A nanobody against 6-carboxy-5,6,7,8-tetrahydropterin synthase

The starting design was a nanobody that sat across helices, strands and the C-terminal tail of 6-carboxy-5,6,7,8-tetrahydropterin synthase from Lactobacillaceae. All structures and outcomes described here were predicted by computation, and none was measured.

Target sequence: MSNKVLTYRLRTFINATHAVRWQGVQGVAHPHTWELILDIQPMTYPQPMKFEDIETVINDSIAVFSGEFLNTVAPFDDINPTLENFAEVLFDILTTALLKISCQLLDLSVGESPTRFINIALAQD

Starting nanobody: QLQLVESGGGLVQAGGSMRLSCAASRNSRVNVMGWHRQAPGKQRELVAKIANKATAYADSVKGRFTISRDNTKNTVYLQMNSLKVEDTAVYYCAALKPYVPYYYWGQGTQVTVSS

Predicted structure:
């Protein structure tokens, strides 16, 4: 058994506008180029995967947000489209999509700007 | 270190239902859990897997089998409905920890579907 773990690190972007709600009232709309950084572990190791195949799965799964006002796109027509909530929803969407190609999403960083990121990672023992 | 304890197998008539359970060690952080099966003379095959809320199924069981998970008990379930003789196999629980390069396996439980 190898004591090494292969992971793929991929970066992609979503251009979308959001308006955080304050006590149910929609605030000022702000456009962002949201940066996503994914650490992905294939369950097919040692058989290699093509980056293009993984990238297609990622980009197709998040395309619904691209160029949109998040507040009008489910689930953000109900859930407040904060950075934290967007990251949680993206983690779930990406996990679902990547599982179909036998990949485990280990870590997701979502940035609303180059200096403001949050990170969601699977807990380890 | 990670232990998987399977239960729920046995004999069932075709068309019947059966539920399998697999509990992982409560202190272990397990991301992907699932079920594989091995029929006599055949290779082990994926039946169903679950990670977070995401599920995936083998084509041969879609619509008949449902995988679910109780994260508070670190336990995965396989509900098997509309069982067929072809579903007869040893069913193995499988788990994958984050960043661990190999699967953990249960000891297996026999499911026998009689016509």
């Amino acid at each position: 058994m190898s004591n090494k773990v292969l992971t793929y690190r991929l970066r992609t972007f979503i251009n979308a506008t959001h308006a955080v709600r304050w006590q149910g009232v929609q605030g000022v709309a702000h456009p962002h180029t949201w940066e996503l950084i994914l650490d992905i572990q294939p369950m097919t190791y040692p058989q290699p995967m093509k980056f293009e195949d993984i990238e297609t799965v990622i980009n197709d799964s998040i395309a619904v947000f691209s160029g949109e006002f998040l507040n009008t796109v489910a689930p953000f027509d109900d859930i407040n489209p904060t950075l934290e909530n967007f990251a949680e929803v993206l983690f779930d969407i990406l996990t679902t999509a990547l599982l179909k190609i036998s990949c485990q999403l280990l870590d997701l960083s979502v940035g609303e700007s180059p200096t403001r990121f949050i990170n969601i990672a699977l807990a380890q023992d | 270190q990670l232990q998987l304890v399977e239960s729920g197998g046995g004999l069932v008539q075709a068309g019947g239902s059966m539920r399998l359970s697999c509990a992982a060690s409560r202190n272990s952080r397990v991301n992907v859990m699932g079920w594989h099966r091995q029929a006599p003379g055949k290779q082990r095959e994926l039946v169903a897997k679950i990670a977070n809320k995401a599920t995936a199924y083998a084509d041969s069981v879609k619509g008949r089998f449902t995988i679910s998970r109780d994260n508070t008990k670190n336990t995965v379930y396989l509900q098997m409905n509309s069982l067929k003789v072809e579903d007869t196999a040893v069913y193995y629980c499988a788990a994958l920890k984050p960043y661990v390069p190999y699967y953990y396996w249960g000891q297996g439980t026999q499911v026998t579907v009689s016509s």

Residues are numbered sequentially along each chain, not by an antibody scheme. In the binder's CDR1, Arg29 lay along the target's tail from Ala123 to Asp125, while Asn31 and Val32 met target Gln104. CDR2 faced a helix, with Lys49 and Ala51 against target Leu99 and Ala54 against Thr95 and Thr96. In CDR3, Lys97 formed a salt bridge with target Asp125, Pro98 rested on Leu122, and the backbone of Tyr99 and Val100 hydrogen-bonded to Gln41. Binder Leu96 and Tyr103 both touched target Met43.

Each step made one or more swaps in the parent, meaning the best design up to that point.

1. The double swap Ala54Gly/Tyr99Lys, in CDR2 and CDR3, was predicted to impair binding severely. In the parent, Ala54 had touched target Thr95 and Thr96, and Tyr99 had lain against target Leu106 and Gln124. The variant could not be placed reliably, so its contacts were unknown. It gave up a methyl group at one site and an aromatic ring at the other, and this step could not divide the blame. Neither swap was kept.

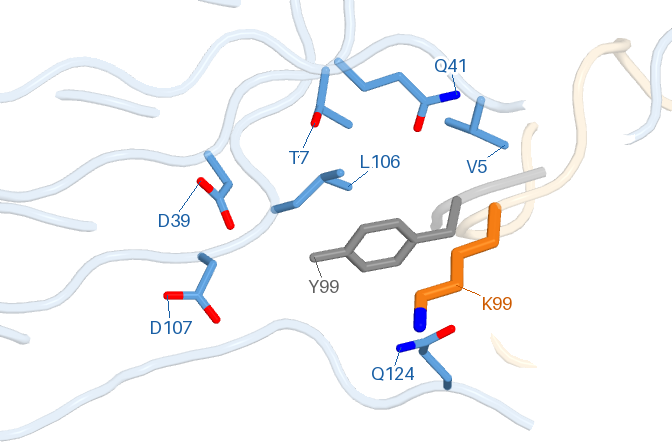
Tyr99Lys, with the variant laid onto the parent's pose, showing the old side chain in gray, the new one in orange and target residues, including Gln41, Leu106 and Gln124, in blue. Dashes in these pictures mark polar contacts in a single prediction; the text follows the consensus of the predictions, so the two can differ.

2. Tyr99Arg was predicted to improve binding, and the variant became the parent. Arginine kept the backbone hydrogen bond to target Gln41 and the contact with Leu106, left Gln124, and formed a salt bridge with Asp39. Binder Val32 also came against target Leu99. Arginine can lay its stem on a nonpolar surface while its charged tip reaches a carboxylate, which may have suited this site.

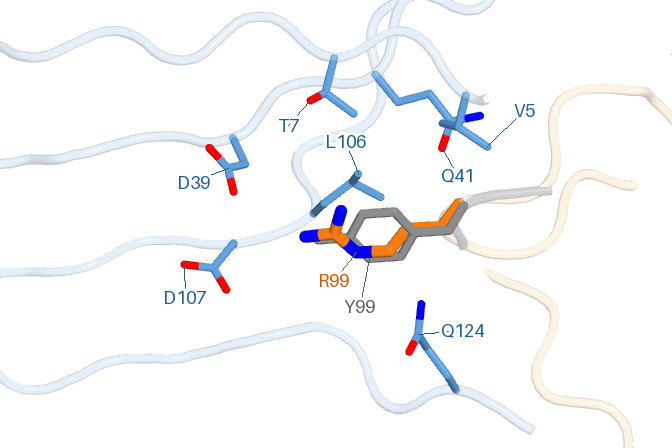
Tyr99Arg among target residues including Asp39, Gln41, Leu106 and Gln124.

3. Next door in CDR3, Pro98Leu was predicted to impair binding greatly. Proline had rested on target Leu122, and no dependable arrangement of the complex emerged with leucine. Since leucine is also nonpolar, the loss probably concerned shape: proline's compact ring restricts the backbone and may have held the loop in position. Pro98 stayed.

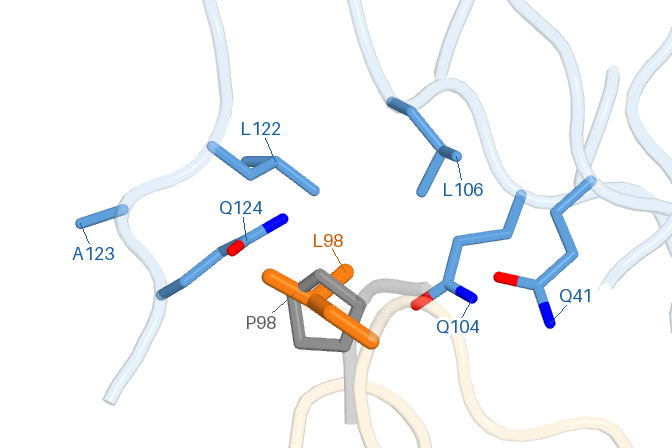
Pro98Leu with target Gln104, Leu106, Leu122 and their neighbours.

4. Lys53Tyr, in CDR2, was predicted to impair binding and was dropped. Neither the lysine nor the tyrosine made a lasting contact with the target, so the contacts did not explain the result.

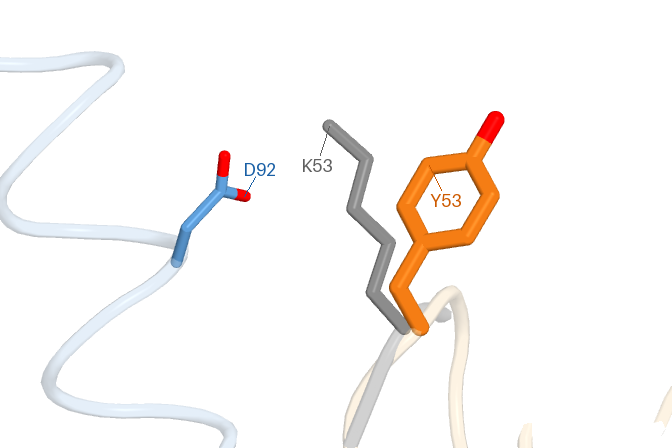
Lys53Tyr and target Asp92.

5. A charge reversal in CDR3, Lys97Asp, was predicted to impair binding sharply. Lysine had formed a salt bridge with Asp125, the target's last residue, whereas the variant had no trustworthy placement on the target. The likely reason was that the swap removed an attraction and put a negative charge near an acidic chain end. The parent kept its lysine.

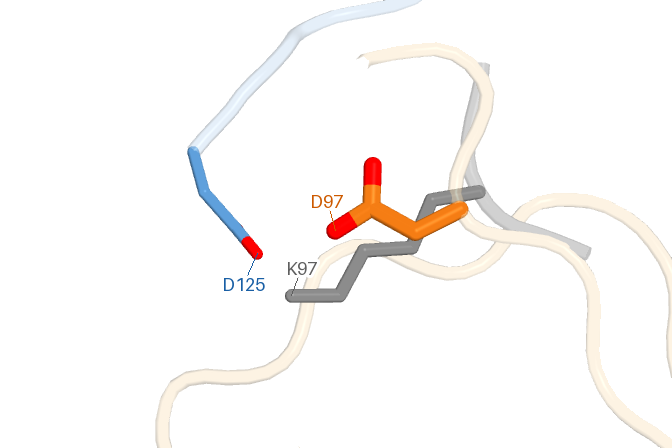
Lys97Asp near target Asp125, with the variant laid onto the parent's pose.

6. Arg29Phe, in CDR1, left predicted binding about the same. Arginine had run along target Ala123, Gln124 and Asp125; phenylalanine leaned only on Ala123 but retained the backbone hydrogen bond to Asp125. The salt bridge from binder Arg99 to target Asp39 also disappeared. Apparently neither that bridge nor a positive charge at position 29 was essential. The swap was not adopted.

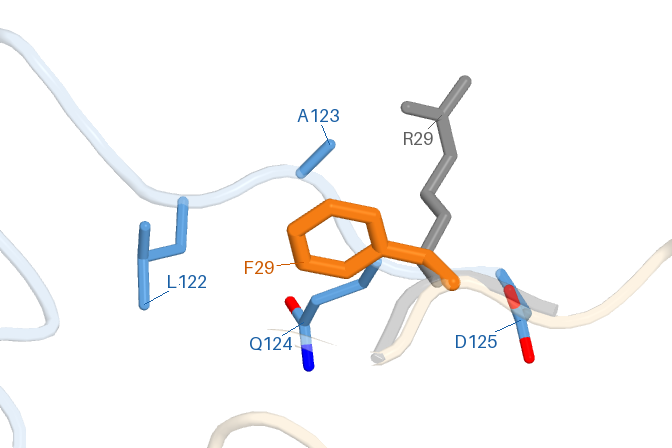
Arg29Phe beside the target's tail, from Leu122 to Asp125.

7. Ser28Tyr, also in CDR1, was predicted to make little difference to binding. Serine had only grazed target Asp125, and the much larger tyrosine did no more. The added ring evidently found no useful surface at this edge of the interface, and the parent stood.

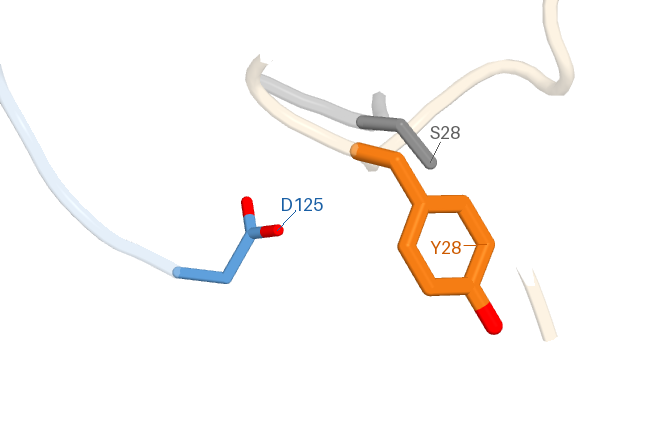
Ser28Tyr and target Asp125.

8. Arg99Lys was predicted to impair binding heavily and was discarded. Lysine kept the backbone hydrogen bond to target Gln41 and lay against Leu106 and Gln124, but made no salt bridge with Asp39. That bridge had vanished without evident cost in step 6, so its loss was unlikely to be the whole explanation. Positive charge alone did not suffice, and arginine's broad, flat guanidinium group may have fitted in a way that lysine's small amino group could not.

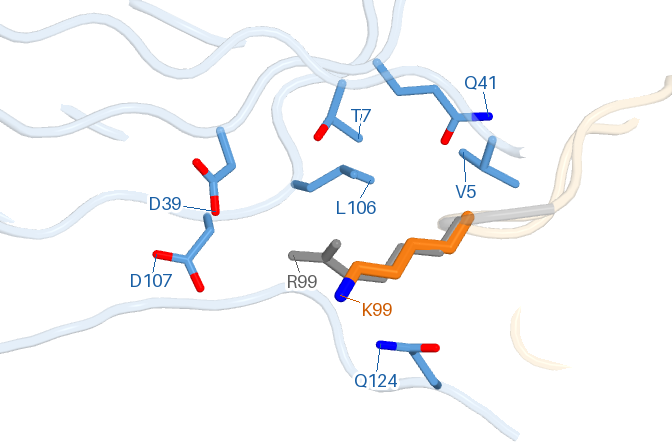
Arg99Lys with target residues including Asp39, Gln41, Leu106 and Gln124.

9. In CDR2, Ala54Gln was predicted to impair binding by a wide margin. Glutamine still touched target Thr95 and Thr96 and even added a hydrogen bond to Thr96, so the contacts alone did not account for the loss. Possibly a long polar side chain was costly to fit and to strip of water so close to the helix. Alanine was retained.

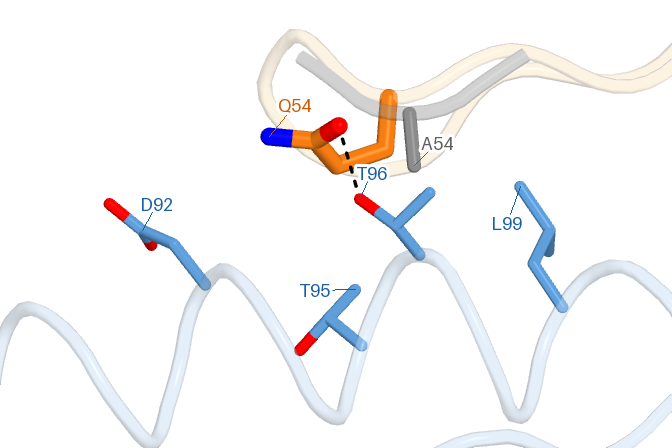
Ala54Gln facing target Asp92, Thr95, Thr96 and Leu99.

10. With Asn27Ile, in CDR1, predicted binding was essentially unchanged. Asparagine had made glancing contact with target Asp125, and isoleucine had no persistent partner. Little seemed to depend on this peripheral side chain, and the swap was set aside.

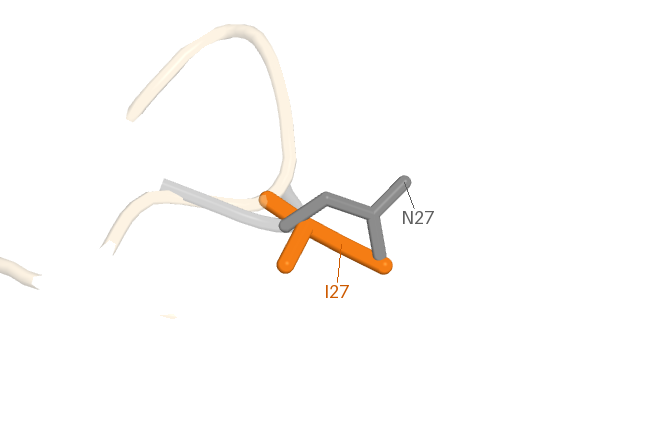
Asn27Ile, with no target residue near enough to be drawn.

11. Ala56Ser, in CDR2, was predicted neither to improve nor to impair binding appreciably. Serine settled against target Leu99, which alanine had only brushed, while binder Ala54 lost its contact with target Thr95. The gain and the loss along the helix may have cancelled. The parent remained as it was.

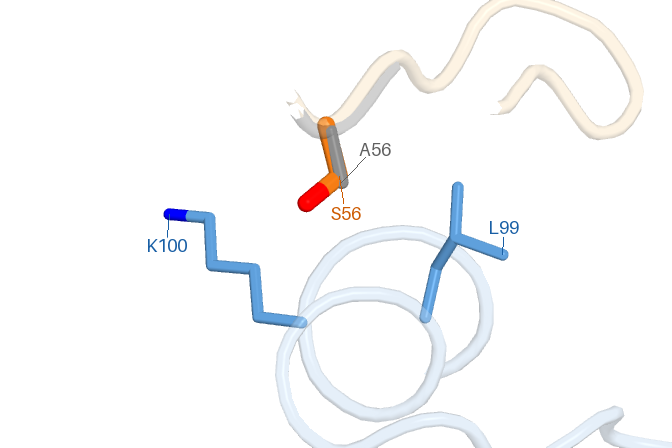
Ala56Ser beside target Leu99 and Lys100.

12. The CDR3 swap Tyr102His had no clear effect on predicted binding. Tyrosine had rested on target Met1, whereas histidine held no regular contact. Chain ends are often mobile, which might explain why touching the target's first residue counted for little. Tyr102 was carried forward.

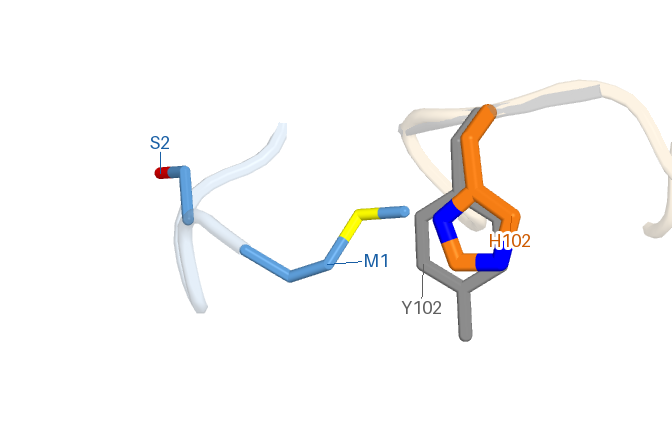
Tyr102His near target Met1 and Ser2.

13. The double swap Arg29Ile/Leu96Phe, in CDR1 and CDR3, was predicted to improve binding and gave the new parent. Isoleucine preserved arginine's contacts along target Ala123 to Asp125, including the backbone hydrogen bond. Leu96 had only skimmed target Met43 and Gln104 in the parent, while phenylalanine pressed against Gln41 and Met43. Elsewhere, binder Arg99 gained contact with target Gln124 and lost its bridge to Asp39, and binder Val32 left target Gln104. Fuller packing by the aromatic ring was a plausible cause, but neither swap was tested alone, so the credit belonged to the pair.

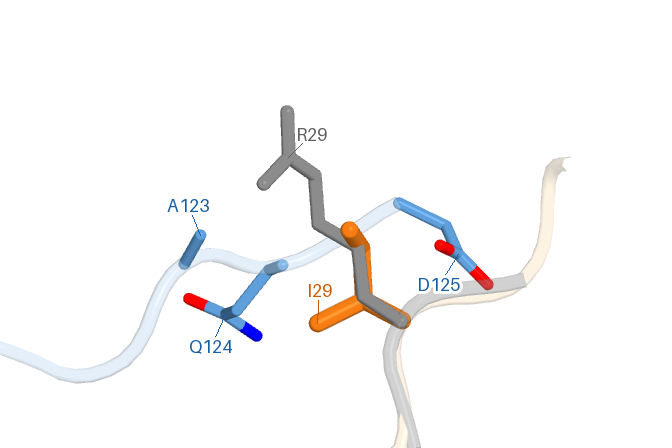
Arg29Ile alongside target Ala123, Gln124 and Asp125.

14. Arg99Tyr, a return to the starting residue, was predicted to leave binding much the same. In the current parent, arginine had been modelled with a salt bridge to target Asp107 and a hydrogen bond to Gln124. Tyrosine lacked both but kept the packing against Leu106 and Gln124 and the backbone bond to Gln41. Arginine's advantage in step 2 thus seemed to depend on the surrounding design, and a large side chain with a flat end may have mattered more than charge. Arg99 stayed.

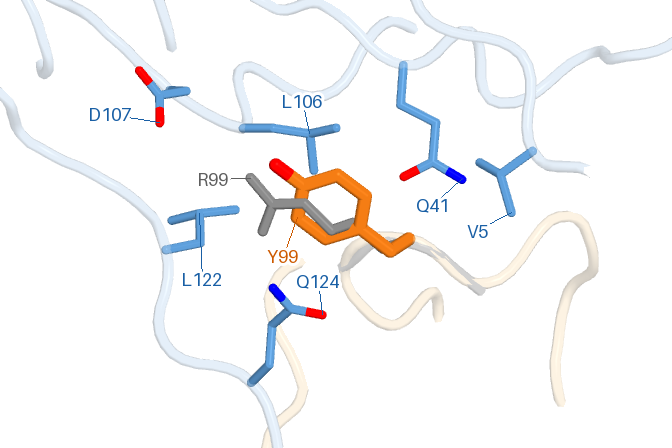
Arg99Tyr among target residues including Gln41, Leu106, Asp107 and Gln124.

15. Pro98Thr was predicted to impair binding severely and was not kept. Threonine lay against target Leu106 instead of Leu122, and binder Asn31 lost its packing against target Gln104. Both a larger nonpolar residue and a small polar one had now fared badly here, which strengthened the inference that CDR3 relied on proline's ring and restricted backbone.

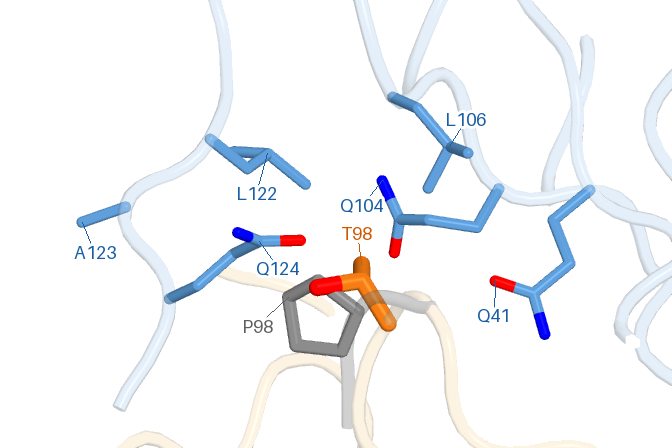
Pro98Thr with target Gln104, Leu106, Leu122 and nearby residues.

16. For Arg99Val, the prediction was greatly impaired binding. Valine touched only target Val5, giving up the backbone bond to Gln41 and the contacts with Leu106, Asp107 and Gln124. The changes spread: binder Asn31 let go of target Gln104, Val32 traded target Leu99 for Gln104, Pro98 met target Leu106, and Tyr103 hydrogen-bonded to the backbone of target Met43. A short, branched side chain probably could not span this site, and the new contacts did not compensate. The parent was retained.

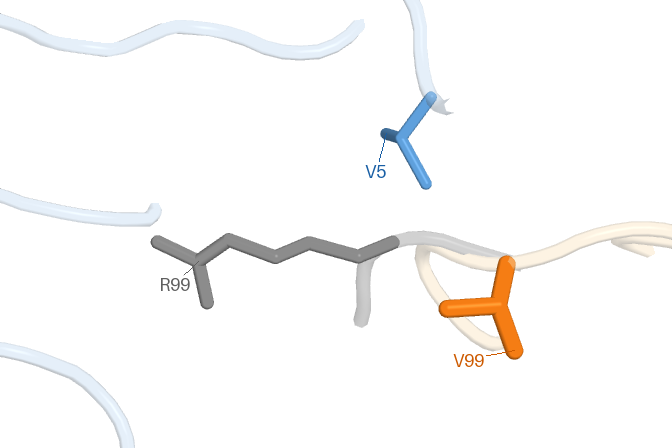
Arg99Val near target Val5, with the parent laid onto the variant's pose.

17. Tyr103Ala, in CDR3, was predicted to improve binding and was kept. Tyrosine had rested on target Met43, while alanine made no sustained contact. Binder Val32 regained target Gln104, Arg99 gained a hydrogen bond to the backbone of target Leu106, and Phe96 lost contact with target Gln41. The benefit therefore appeared indirect, perhaps because removing a bulky ring let the neighbouring residues settle more favorably.

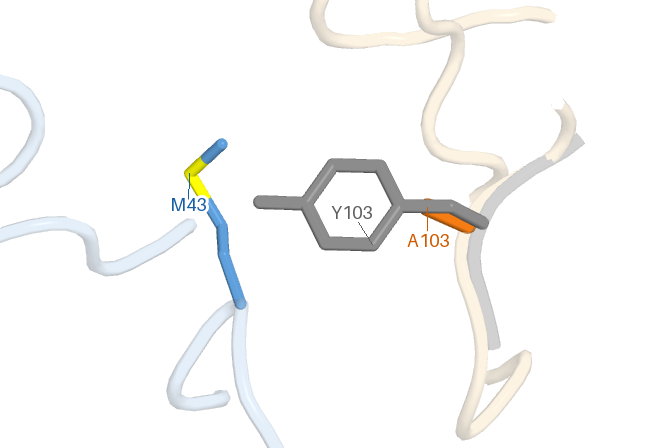
Tyr103Ala and target Met43.

The best design overall came from step 17 and carried Arg29Ile/Leu96Phe/Tyr99Arg/Tyr103Ala. It was predicted to bind far better than the starting nanobody, and its interface was modelled with confidence.

Final nanobody: QLQLVESGGGLVQAGGSMRLSCAASRNSIVNVMGWHRQAPGKQRELVAKIANKATAYADSVKGRFTISRDNTKNTVYLQMNSLKVEDTAVYYCAAFKPRVPYAYWGQGTQVTVSS

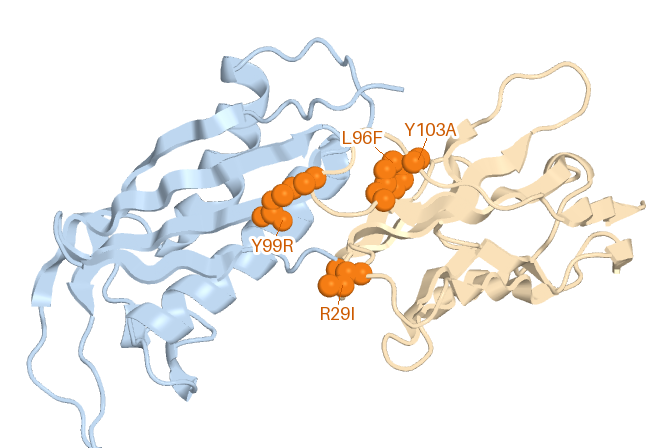
The whole final complex, with the target in pale blue, the binder in pale orange and the side chains that differ from the start as orange spheres.

Against this target, the predictions favored an interface carried by binder positions 97 to 99 in CDR3. They called for lysine at 97, opposite target Asp125, and proline at 98, against target Leu122. At 99 they favored a large side chain with a flat end, lying on target Leu106 while the loop's backbone bonded to Gln41. Arginine did better than tyrosine there at first, but the two were comparable in a later parent.

Around that core, the predictions favored isoleucine at 29 along the target's tail together with phenylalanine at 96 on target Met43, and alanine over tyrosine at 103. In CDR2 they preferred a small alanine at 54 against the target helix and, for unclear reasons, lysine over tyrosine at 53. Binder Asn31, Val32, Lys49 and Ala51 covered the target surface around Leu99 and Gln104 but were never varied, while the swaps tried at 27, 28, 56 and 102 made little difference.

The changes to avoid, according to the predictions, were an acidic residue at 97, replacement of the proline at 98, lysine or valine at 99, and glutamine at 54. Neither a conserved charge nor an added hydrogen bond guaranteed that predicted binding would hold.